User: How does a binder grip a surface where charged and greasy side chains lie side by side? The target is urease accessory protein UreD: MSASPAIELLLPALPGIHIAGIGLHSATRLHARIAIQPPMEAGDLITLFWGQRFVAAHTLQAAHADDYVELRIPAGMLHNGVQRLHYRVFKPGQRPLRSPERQVLVKLDCPGGNDAEQHLQPLQLDRRLRHEGLCLDTLSGDLQCSLAPYRNMAEGDQITVRWGDLRLDLAPLNRQQIGRTLQVEIPRALIEESGADPHLELSYCILDRVGNRSQWAPSTALRVFAG
The starting nanobody is: EVQLVESGGGVVQPGGSLRLSCAASGFILYVHAMAWYRQAAGIERELIASIFSDGYIQYVDSVKGRFTISRDNSENTMYLQMNSLRAEDTGLYYCARDFRLFDEGVYWGQGTLVTVSS

Modelled complex:
């Protein structure tokens, strides 16, 4: 049997954000959604807090179209890092009721940079391969590439490498990899499936853990021939 | 053409085990981020396990310790070993090639049904 009248408030929701947090796109239209539930009553003041900062308020109406209240969170209040939000319900003559806190990651730094033109360095290949090309008949193993550290490189970044029309999905970056040149191995099987191509292009693209996306890096050209 | 074919679903009692298979054709499976998703009735598909090109594996909390993702690169096949099954594991299970960086969308199989009932 559970009866806990003072502690029944639901967590505030953040509809439309990436499951892992708030990225640049979500930040432009961020709303908190607060369920209308007992013990809330018409005339109560619902107030939203971002950390300790007051954000917005709504006086609950007697008639409402939805079973929730949405409150806009201005983009200017958002800062990178793990943030907390809650709401309070103010009733005349009573101490305010306080909701549980929702924890959310905010990441406004896009991989490669936030400018209109991101700056990513091309994948680096051995100079001999770039000059002489890659002969499929003498290919003995996986091909080694280097990926330079990039602006806003972060834990959880997911890198997809493009080998012509084929793709290689790398594991999410761990903390120890940040700021370091990454070693990327292109599997022999992928190279063989792609086959000969006098104008093969290699590139990569990055998706961070909250859905911010880089542009494709400038292509690295490679001549791939059969014999 | 890209094809993913799931198999191995069935009816099992709580606490039982099943092994799902995902046979891939038209592409090299192990160079991609591959995943298992499940869909219970009335709920959106949810990611449950992923395996990446270098063999790195992630699970959602609800299946950690009970499910194991693996692959056989020579057979171009991915597996999901499901142990200690519970009623809430009931649903359609899909293997997927996940292209989160591109507008190409996720390549899905047809799904294989897992029913956990006493």
């Amino acid at each position: 049997m559970s009866a806990s009248p003072a502690i029944e408030l639901l967590l505030p929701a953040l509809p439309g954000i990436h499951i892992a947090g708030i990225g640049l796109h979500s930040a432009t239209r961020l709303h908190a959604r607060i369920a209308i539930q007992p013990p809330m009553e018409a005339g109560d003041l619902i107030t939203l807090f971002w950390g300790q900062r007051f954000v917005a308020a709504h006086t609950l109406q007697a008639a409402h179209a939805d079973d929730y209240v949405e409150l806009r969170i201005p983009a200017g209040m958002l800062h990178n890092g793990v943030q907390r939000l809650h709401y309070r319900v103010f009733k005349p003559g009573q101490r305010p009721l306080r909701s549980p806190e929702r924890q959310v990651l905010v990441k406004l730094d896009c991989p490669g940079g936030n400018d209109a033109e991101q700056h990513l360095q091309p994948l680096q290949l051995d100079r001999r391969l770039r000059h002489e090309g890659l002969c499929l008949d003498t290919l003995s193993g996986d091909l080694q590439c280097s990926l330079a550290p990039y602006r806003n490189m972060a834990e959880g970044d997911q890198i997809t490498v493009r080998w012509g029309d084929l793709r290689l999905d790398l594991a999410p970056l761990n903390r120890q990899q940040i700021g370091r040149t990454l070693q990327v191995e292109i599997p022999r099987a992928l190279i063989e499936e792609s086959g000969a191509d006098p104008h093969l292009e290699l590139s990569y693209c990055i998706l961070d853990r909250v859905g911010n996306r880089s542009q494709w890096a400038p292509s690295t050209a490679l001549r791939v021939f059969a014999g | 053409e890209v094809q993913l074919v799931e198999s191995g679903g069935g009816v099992v009692q709580p606490g039982g085990s099943l092994r799902l298979s995902c046979a891939a054709s038209g592409f090299i499976l192990y160079v991609h981020a591959m995943a298992w998703y499940r869909q219970a009735a009335g709920i959106e598909r949810e990611l449950i396990a992923s395996i990446f090109s270098d063999g790195y594996i992630q699970y959602v909390d609800s299946v950690k310790g009970r499910f194991t993702i693996s692959r056989d690169n020579s057979e171009n096949t991915m597996y999901l070993q499901m142990n200690s099954l519970r009623a809430e594991d009931t649903g359609l299970y899909y293997c997927a090639r996940d292209f989160r960086l591109f507008d190409e969308g996720v390549y899905w199989g047809q799904g294989t049904l897992v029913t956990v009932s006493s």

Model: It has to cover the nonpolar groups while giving polar ones a partner or access to water. Every structure and outcome here reflects a computed view of the interface, with nothing measured in a lab. Numbering runs sequentially along each chain, not by an antibody scheme. Each mutant is made from, and compared with, the best design so far, called the incumbent. Initially that is the starting nanobody, which has no reliable predicted position on UreD.

User: Is predicted binding weaker or stronger with Arg100Ile in CDR3?

Model: Weaker, by prediction. A flexible cation becomes a branched hydrocarbon, but neither version docks convincingly, so contacts cannot explain the decline. The incumbent stays.

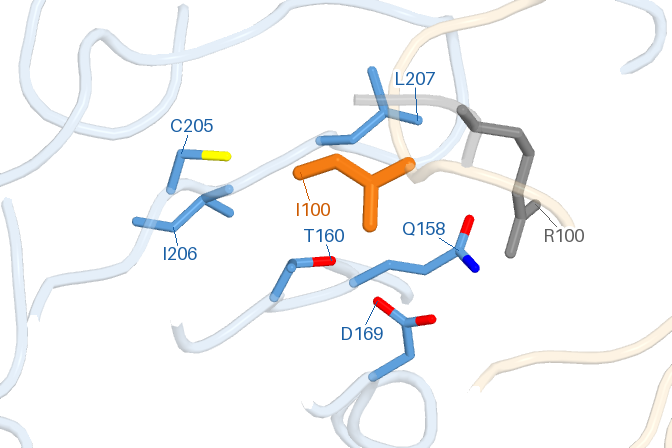
Arg100Ile is shown with the old side chain gray, the new one orange, and target residues, including Gln158, Asp169 and Leu207, blue. Throughout, dashed lines are the polar contacts of just the one model drawn; some don't hold up in repeat predictions, and the text doesn't count them.

User: Classify Gly26Ala in CDR1 as affinity-enhancing, affinity-reducing or neutral in the predictions.

Model: Predicted neutral, and not kept. The added methyl group restricts backbone freedom, but there is no dependable binding arrangement before or after.

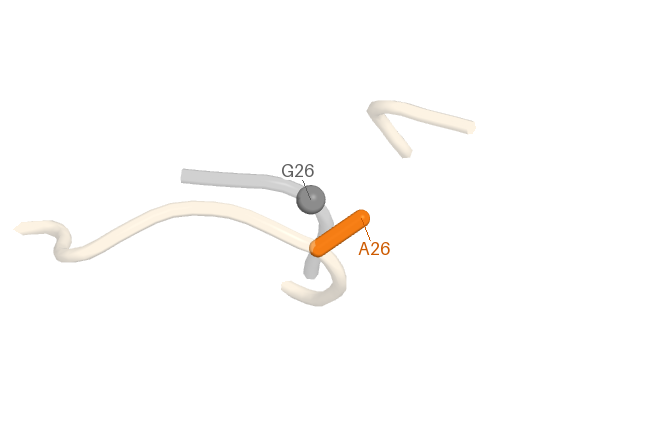
Gly26Ala is shown with no target residue near enough to draw.

User: Would you expect Leu101Val in CDR3 to help engagement?

Model: No, predicted engagement seems unaffected. This mutant does find a definite position, with the shorter Val101 against the target's Thr160 and Cys205 and a backbone hydrogen bond to its Arg213. That brings no overall advantage, so leucine stays.

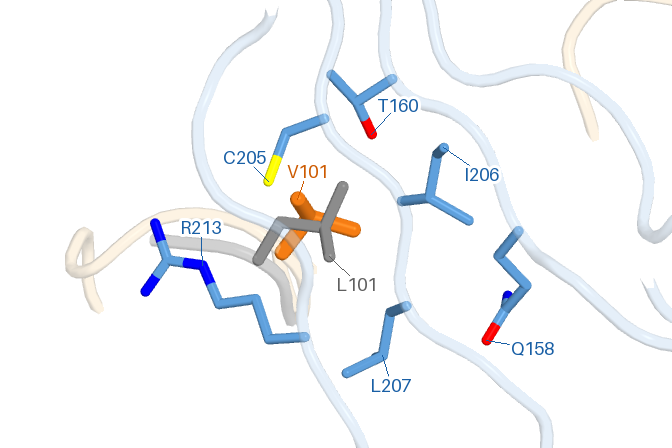
Leu101Val is shown with target residues including Thr160, Cys205 and Arg213.

User: Weaker or stronger: Ile28Thr, Phe52Pro and Asp98Arg, one in each CDR?

Model: Weaker in the prediction, so all are dropped. Position 28 becomes more polar, 52 trades an aromatic ring for a constrained backbone, and 98 reverses charge. Without a credible complex or separate mutants, none can be singled out.

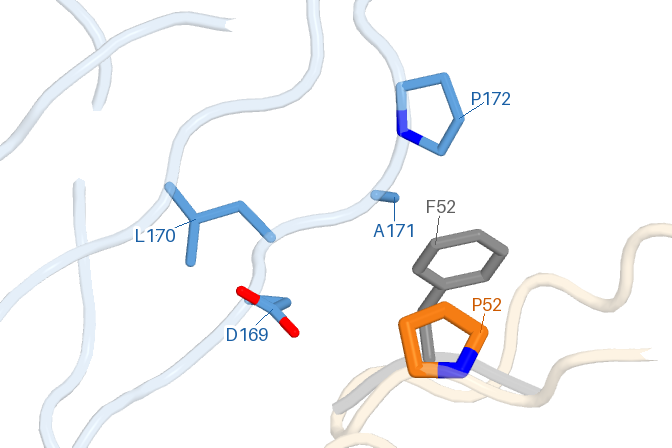
Phe52Pro is shown with target residues Asp169, Leu170, Ala171 and Pro172.

User: How would you classify Ile28Asn, Asp98Arg and Phe102Trp together?

Model: Affinity-reducing, as modelled, and the incumbent stands. CDR1 gains an amide, while CDR3 gains a cation and a larger ring. Asp98Arg is shared with the previous mutant, which makes it a suspect, but it is not isolated and the placement remains uncertain.

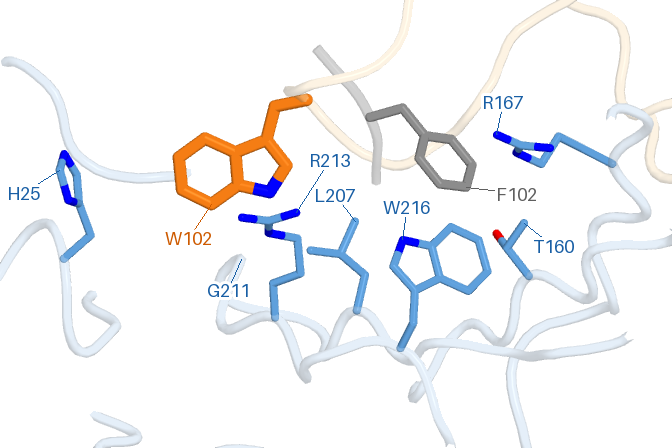
Phe102Trp is shown with target residues including Arg167, Leu207, Arg213 and Trp216.

User: Should Phe27Leu in CDR1 help the binder engage?

Model: No, it is expected to make little difference. The mutant can be placed on UreD, but Leu27 makes no persistent contact, suggesting that it lies outside the binding surface. Phe27 remains.

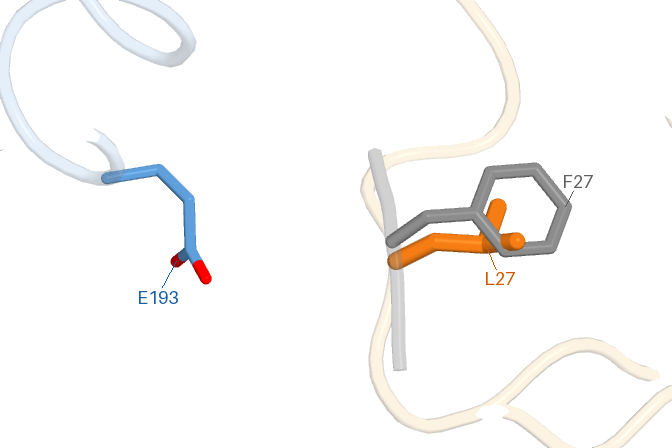
Phe27Leu is shown with target residue Glu193.

User: Weaker or stronger with Phe27Ser and Val31Leu in CDR1, plus Asp54Leu in CDR2?

Model: Neither, the prediction says. Removing a ring, enlarging an aliphatic side chain and replacing an acid with a hydrocarbon leave the docking unresolved. Opposing effects could cancel, and nothing carries forward.

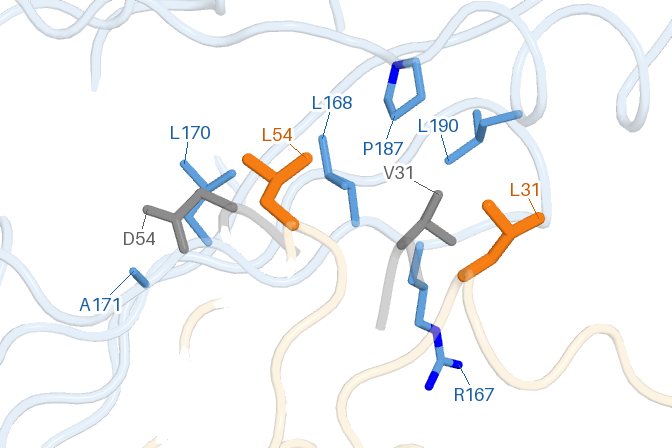
Val31Leu and Asp54Leu are shown with target residues including Leu168, Ala171, Pro187 and Leu190.

User: Which class fits His32Asp in CDR1 with Glu104Gln in CDR3?

Model: Predicted affinity-reducing. One loop gains a negative charge and the other loses one, with no trustworthy contacts to explain the result. The starting design is still the incumbent.

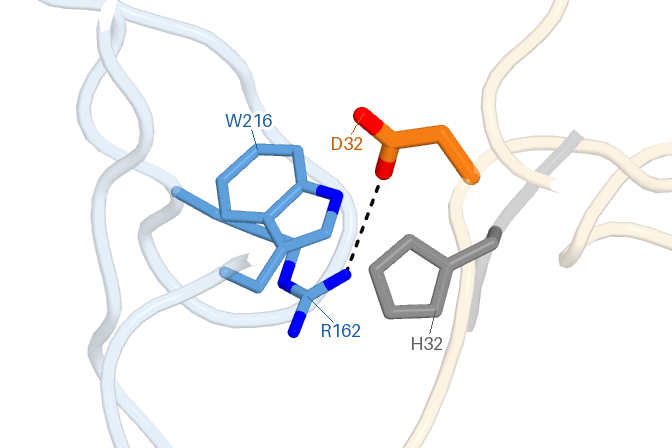
His32Asp is shown with target residues Arg162 and Trp216, the old binder overlaid on the new pose.

User: Would you expect help from Phe52Tyr and Ser53Tyr in CDR2, together with Leu101Ile?

Model: Yes, they are predicted to help, and this mutant becomes the incumbent. Unlike its parent, it has a well-defined position. Tyr52 lies along the target's Asp169, Leu170, Ala171 and Pro172. Tyr53 hydrogen-bonds to target Asp142 and rests against Leu168 and Pro187, while Ile101 only grazes target Leu207.

Tyrosine plausibly suits this mixed surface because its ring covers nonpolar atoms while its hydroxyl can meet a carboxylate. The contacts point toward CDR2, though the gain belongs to the whole set.

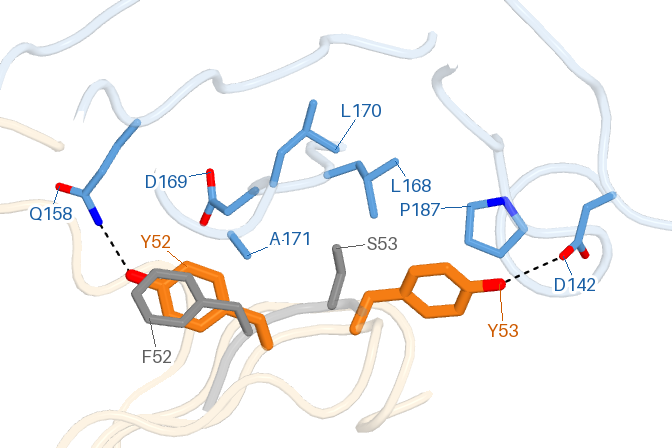
Phe52Tyr and Ser53Tyr are shown with target residues including Asp142, Asp169, Leu170 and Pro187.

User: Weaker or stronger with Ile28Thr and Ile101Leu, which restores the original leucine?

Model: Far stronger, by prediction, and both carry forward into a new incumbent. Ile28 sits against target Ala189, whereas Thr28 only brushes that residue and Glu193. Position 101 exchanges its glancing contact with target Leu207 for packing against Arg167. Elsewhere, the binder's His32 gains a hydrogen bond to target Glu193.

A smaller residue at 28 and different branching at 101 may let the loops settle better, but their shares cannot be separated. Ile28Thr also appears in an earlier losing combination, so it guarantees nothing.

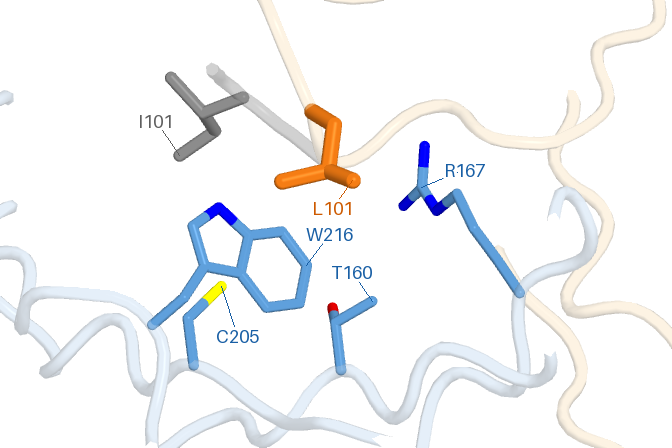
Ile101Leu is shown with target residues Thr160, Arg167, Cys205 and Trp216, the old binder overlaid on the new pose.

User: Classify the mutant carrying Ala33His in CDR1 and Asp98Ser in CDR3.

Model: Affinity-reducing in the prediction, so it is set aside. His33 keeps alanine's packing against target Asp169 and adds a hydrogen bond. Ser98 removes a negative charge near that same acid, but gives up aspartate's contact with target Arg167. The binder's Phe99 and Leu101 gain packing against target Arg167 and Leu207, respectively, while its Arg100 loses a hydrogen bond to the backbone of target Leu170. The losses may outweigh changes that look attractive locally.

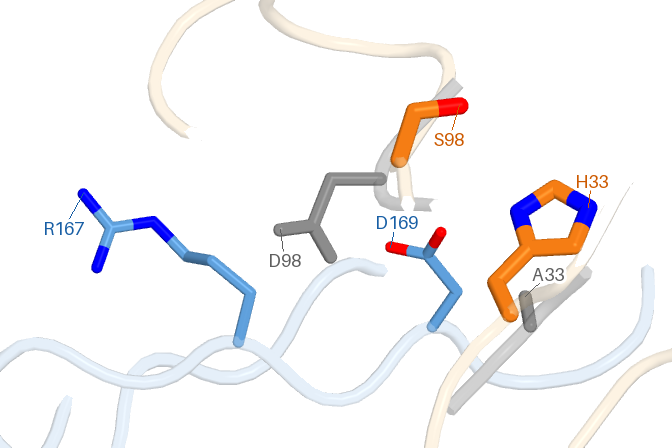
Asp98Ser and Ala33His are shown with target residues Arg167 and Asp169.

User: Would Tyr56Trp in CDR2, with Asp98Ile and Asp103Gln in CDR3, help engagement?

Model: No, modelled engagement is about the same, and the incumbent holds. Trp56 covers target Ala171 and Pro172 just as tyrosine does. Ile98 relieves the like-charge pairing with target Asp169 but leaves Arg167, which the binder's Phe99 now contacts. Gln103 loses a marginal contact with target Arg213.

Meanwhile, the binder's Asp54 gains packing and a hydrogen bond at target Ala171, but its Tyr52 loses contact with target Leu170 through Pro172. These trades may roughly cancel.

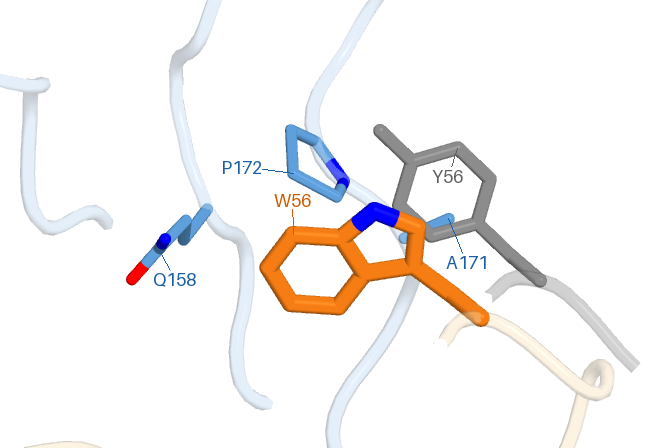
Tyr56Trp is shown with target residues Gln158, Ala171 and Pro172.

User: Weaker or stronger: His32Asp, Tyr53Lys and Glu104Tyr, spread across the CDRs?

Model: Far weaker, as predicted, and none is kept. In the incumbent, His32 hydrogen-bonds to target Glu193, Tyr53 bonds to target Asp142 and covers Pro187, and Glu104 skims target Arg167. The mutant no longer docks reliably. Asp32 could repel the target's glutamate, and lysine lacks tyrosine's flat packing surface, but these are inferences from a combined change.

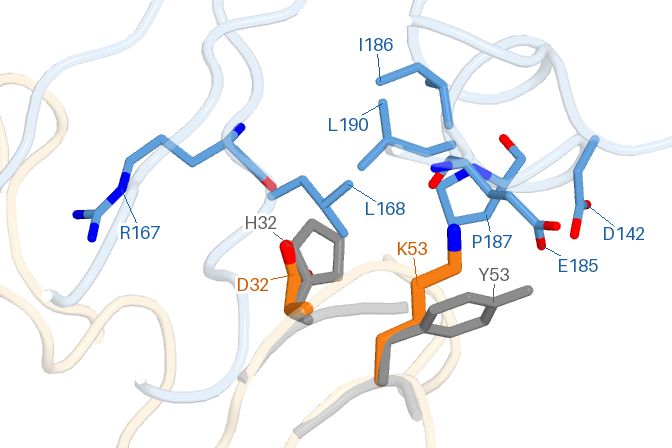
Tyr53Lys and His32Asp are shown with target residues including Asp142, Pro187 and Leu190, the mutant overlaid on the earlier design's pose.

User: How would you classify Arg100Ile on the present incumbent?

Model: Predicted affinity-enhancing, and it is kept. Arg100 forms a salt bridge with target Asp169 and a hydrogen bond to the Leu170 backbone. Ile100 gives up both, keeps packing against target Gln158 and Asp169, reaches Leu207, and makes a backbone hydrogen bond to Asp169. The binder's Phe99 also gains a backbone bond to that aspartate, Tyr52 bonds to target Gln158, and Leu101 meets target Thr160.

The same mutation is unfavorable in the starting design. Isoleucine's compact shape may therefore pay off only once the surrounding loops are seated.

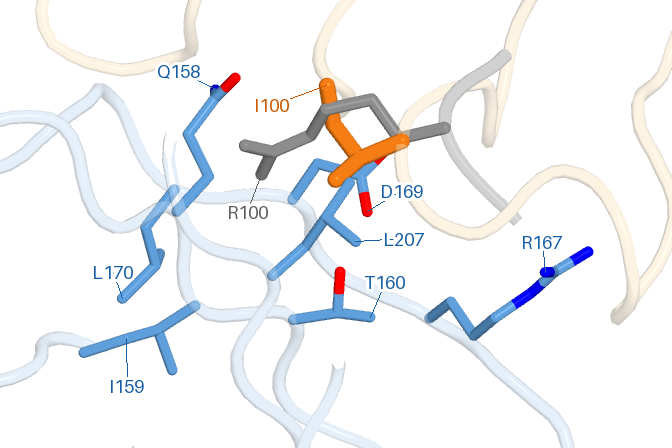
Arg100Ile is shown with target residues including Gln158, Asp169, Leu170 and Leu207.

User: Which design is best overall?

Model: This last incumbent, carrying Ile28Thr, Phe52Tyr, Ser53Tyr and Arg100Ile. It is predicted to be far better than the start, with a confidently modelled interface.
Its sequence is: EVQLVESGGGVVQPGGSLRLSCAASGFTLYVHAMAWYRQAAGIERELIASIYYDGYIQYVDSVKGRFTISRDNSENTMYLQMNSLRAEDTGLYYCARDFILFDEGVYWGQGTLVTVSS

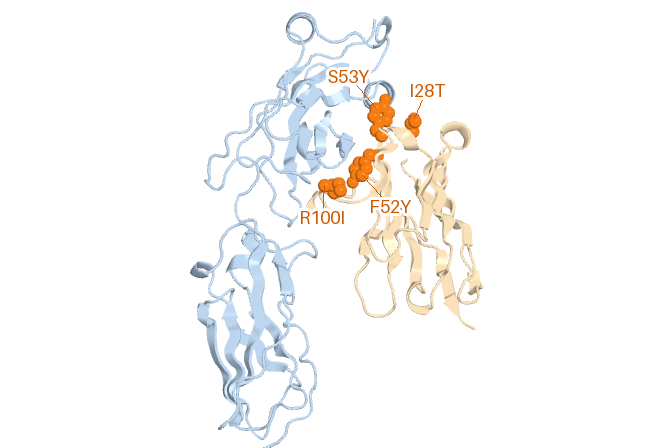
The final complex is shown with the target pale blue, the binder pale orange, and side chains that differ from the start as orange spheres.

User: What does this target want from a binder?

Model: The predictions favor aromatic CDR2 residues. Tyr52 and Tyr56 cover the target's Ala171 and Pro172, and Tyr53 covers its Pro187, with hydrogen bonds from Tyr52 to target Gln158 and from Tyr53 to target Asp142. In CDR1, compact Val31 meets target Pro187, Ala189 and Leu190, while Ala33 fits against target Asp169.

In CDR3, they favor aliphatic side chains flanked by acids. Ile100 reaches target Leu207, and Leu101 nestles among target Thr160, Cys205, Arg213 and Trp216. Asp98 and Glu104 form salt bridges with target Arg167 and Arg213, respectively, while the loop makes backbone hydrogen bonds to target Arg167 and Asp169.

They disfavor combinations containing aspartate at binder position 32, proline at 52, lysine at 53 or arginine at 98, as well as His33 with Ser98, although none is tested alone. Isoleucine at 100 is favored only with the supporting CDR1 and CDR2 mutations in place.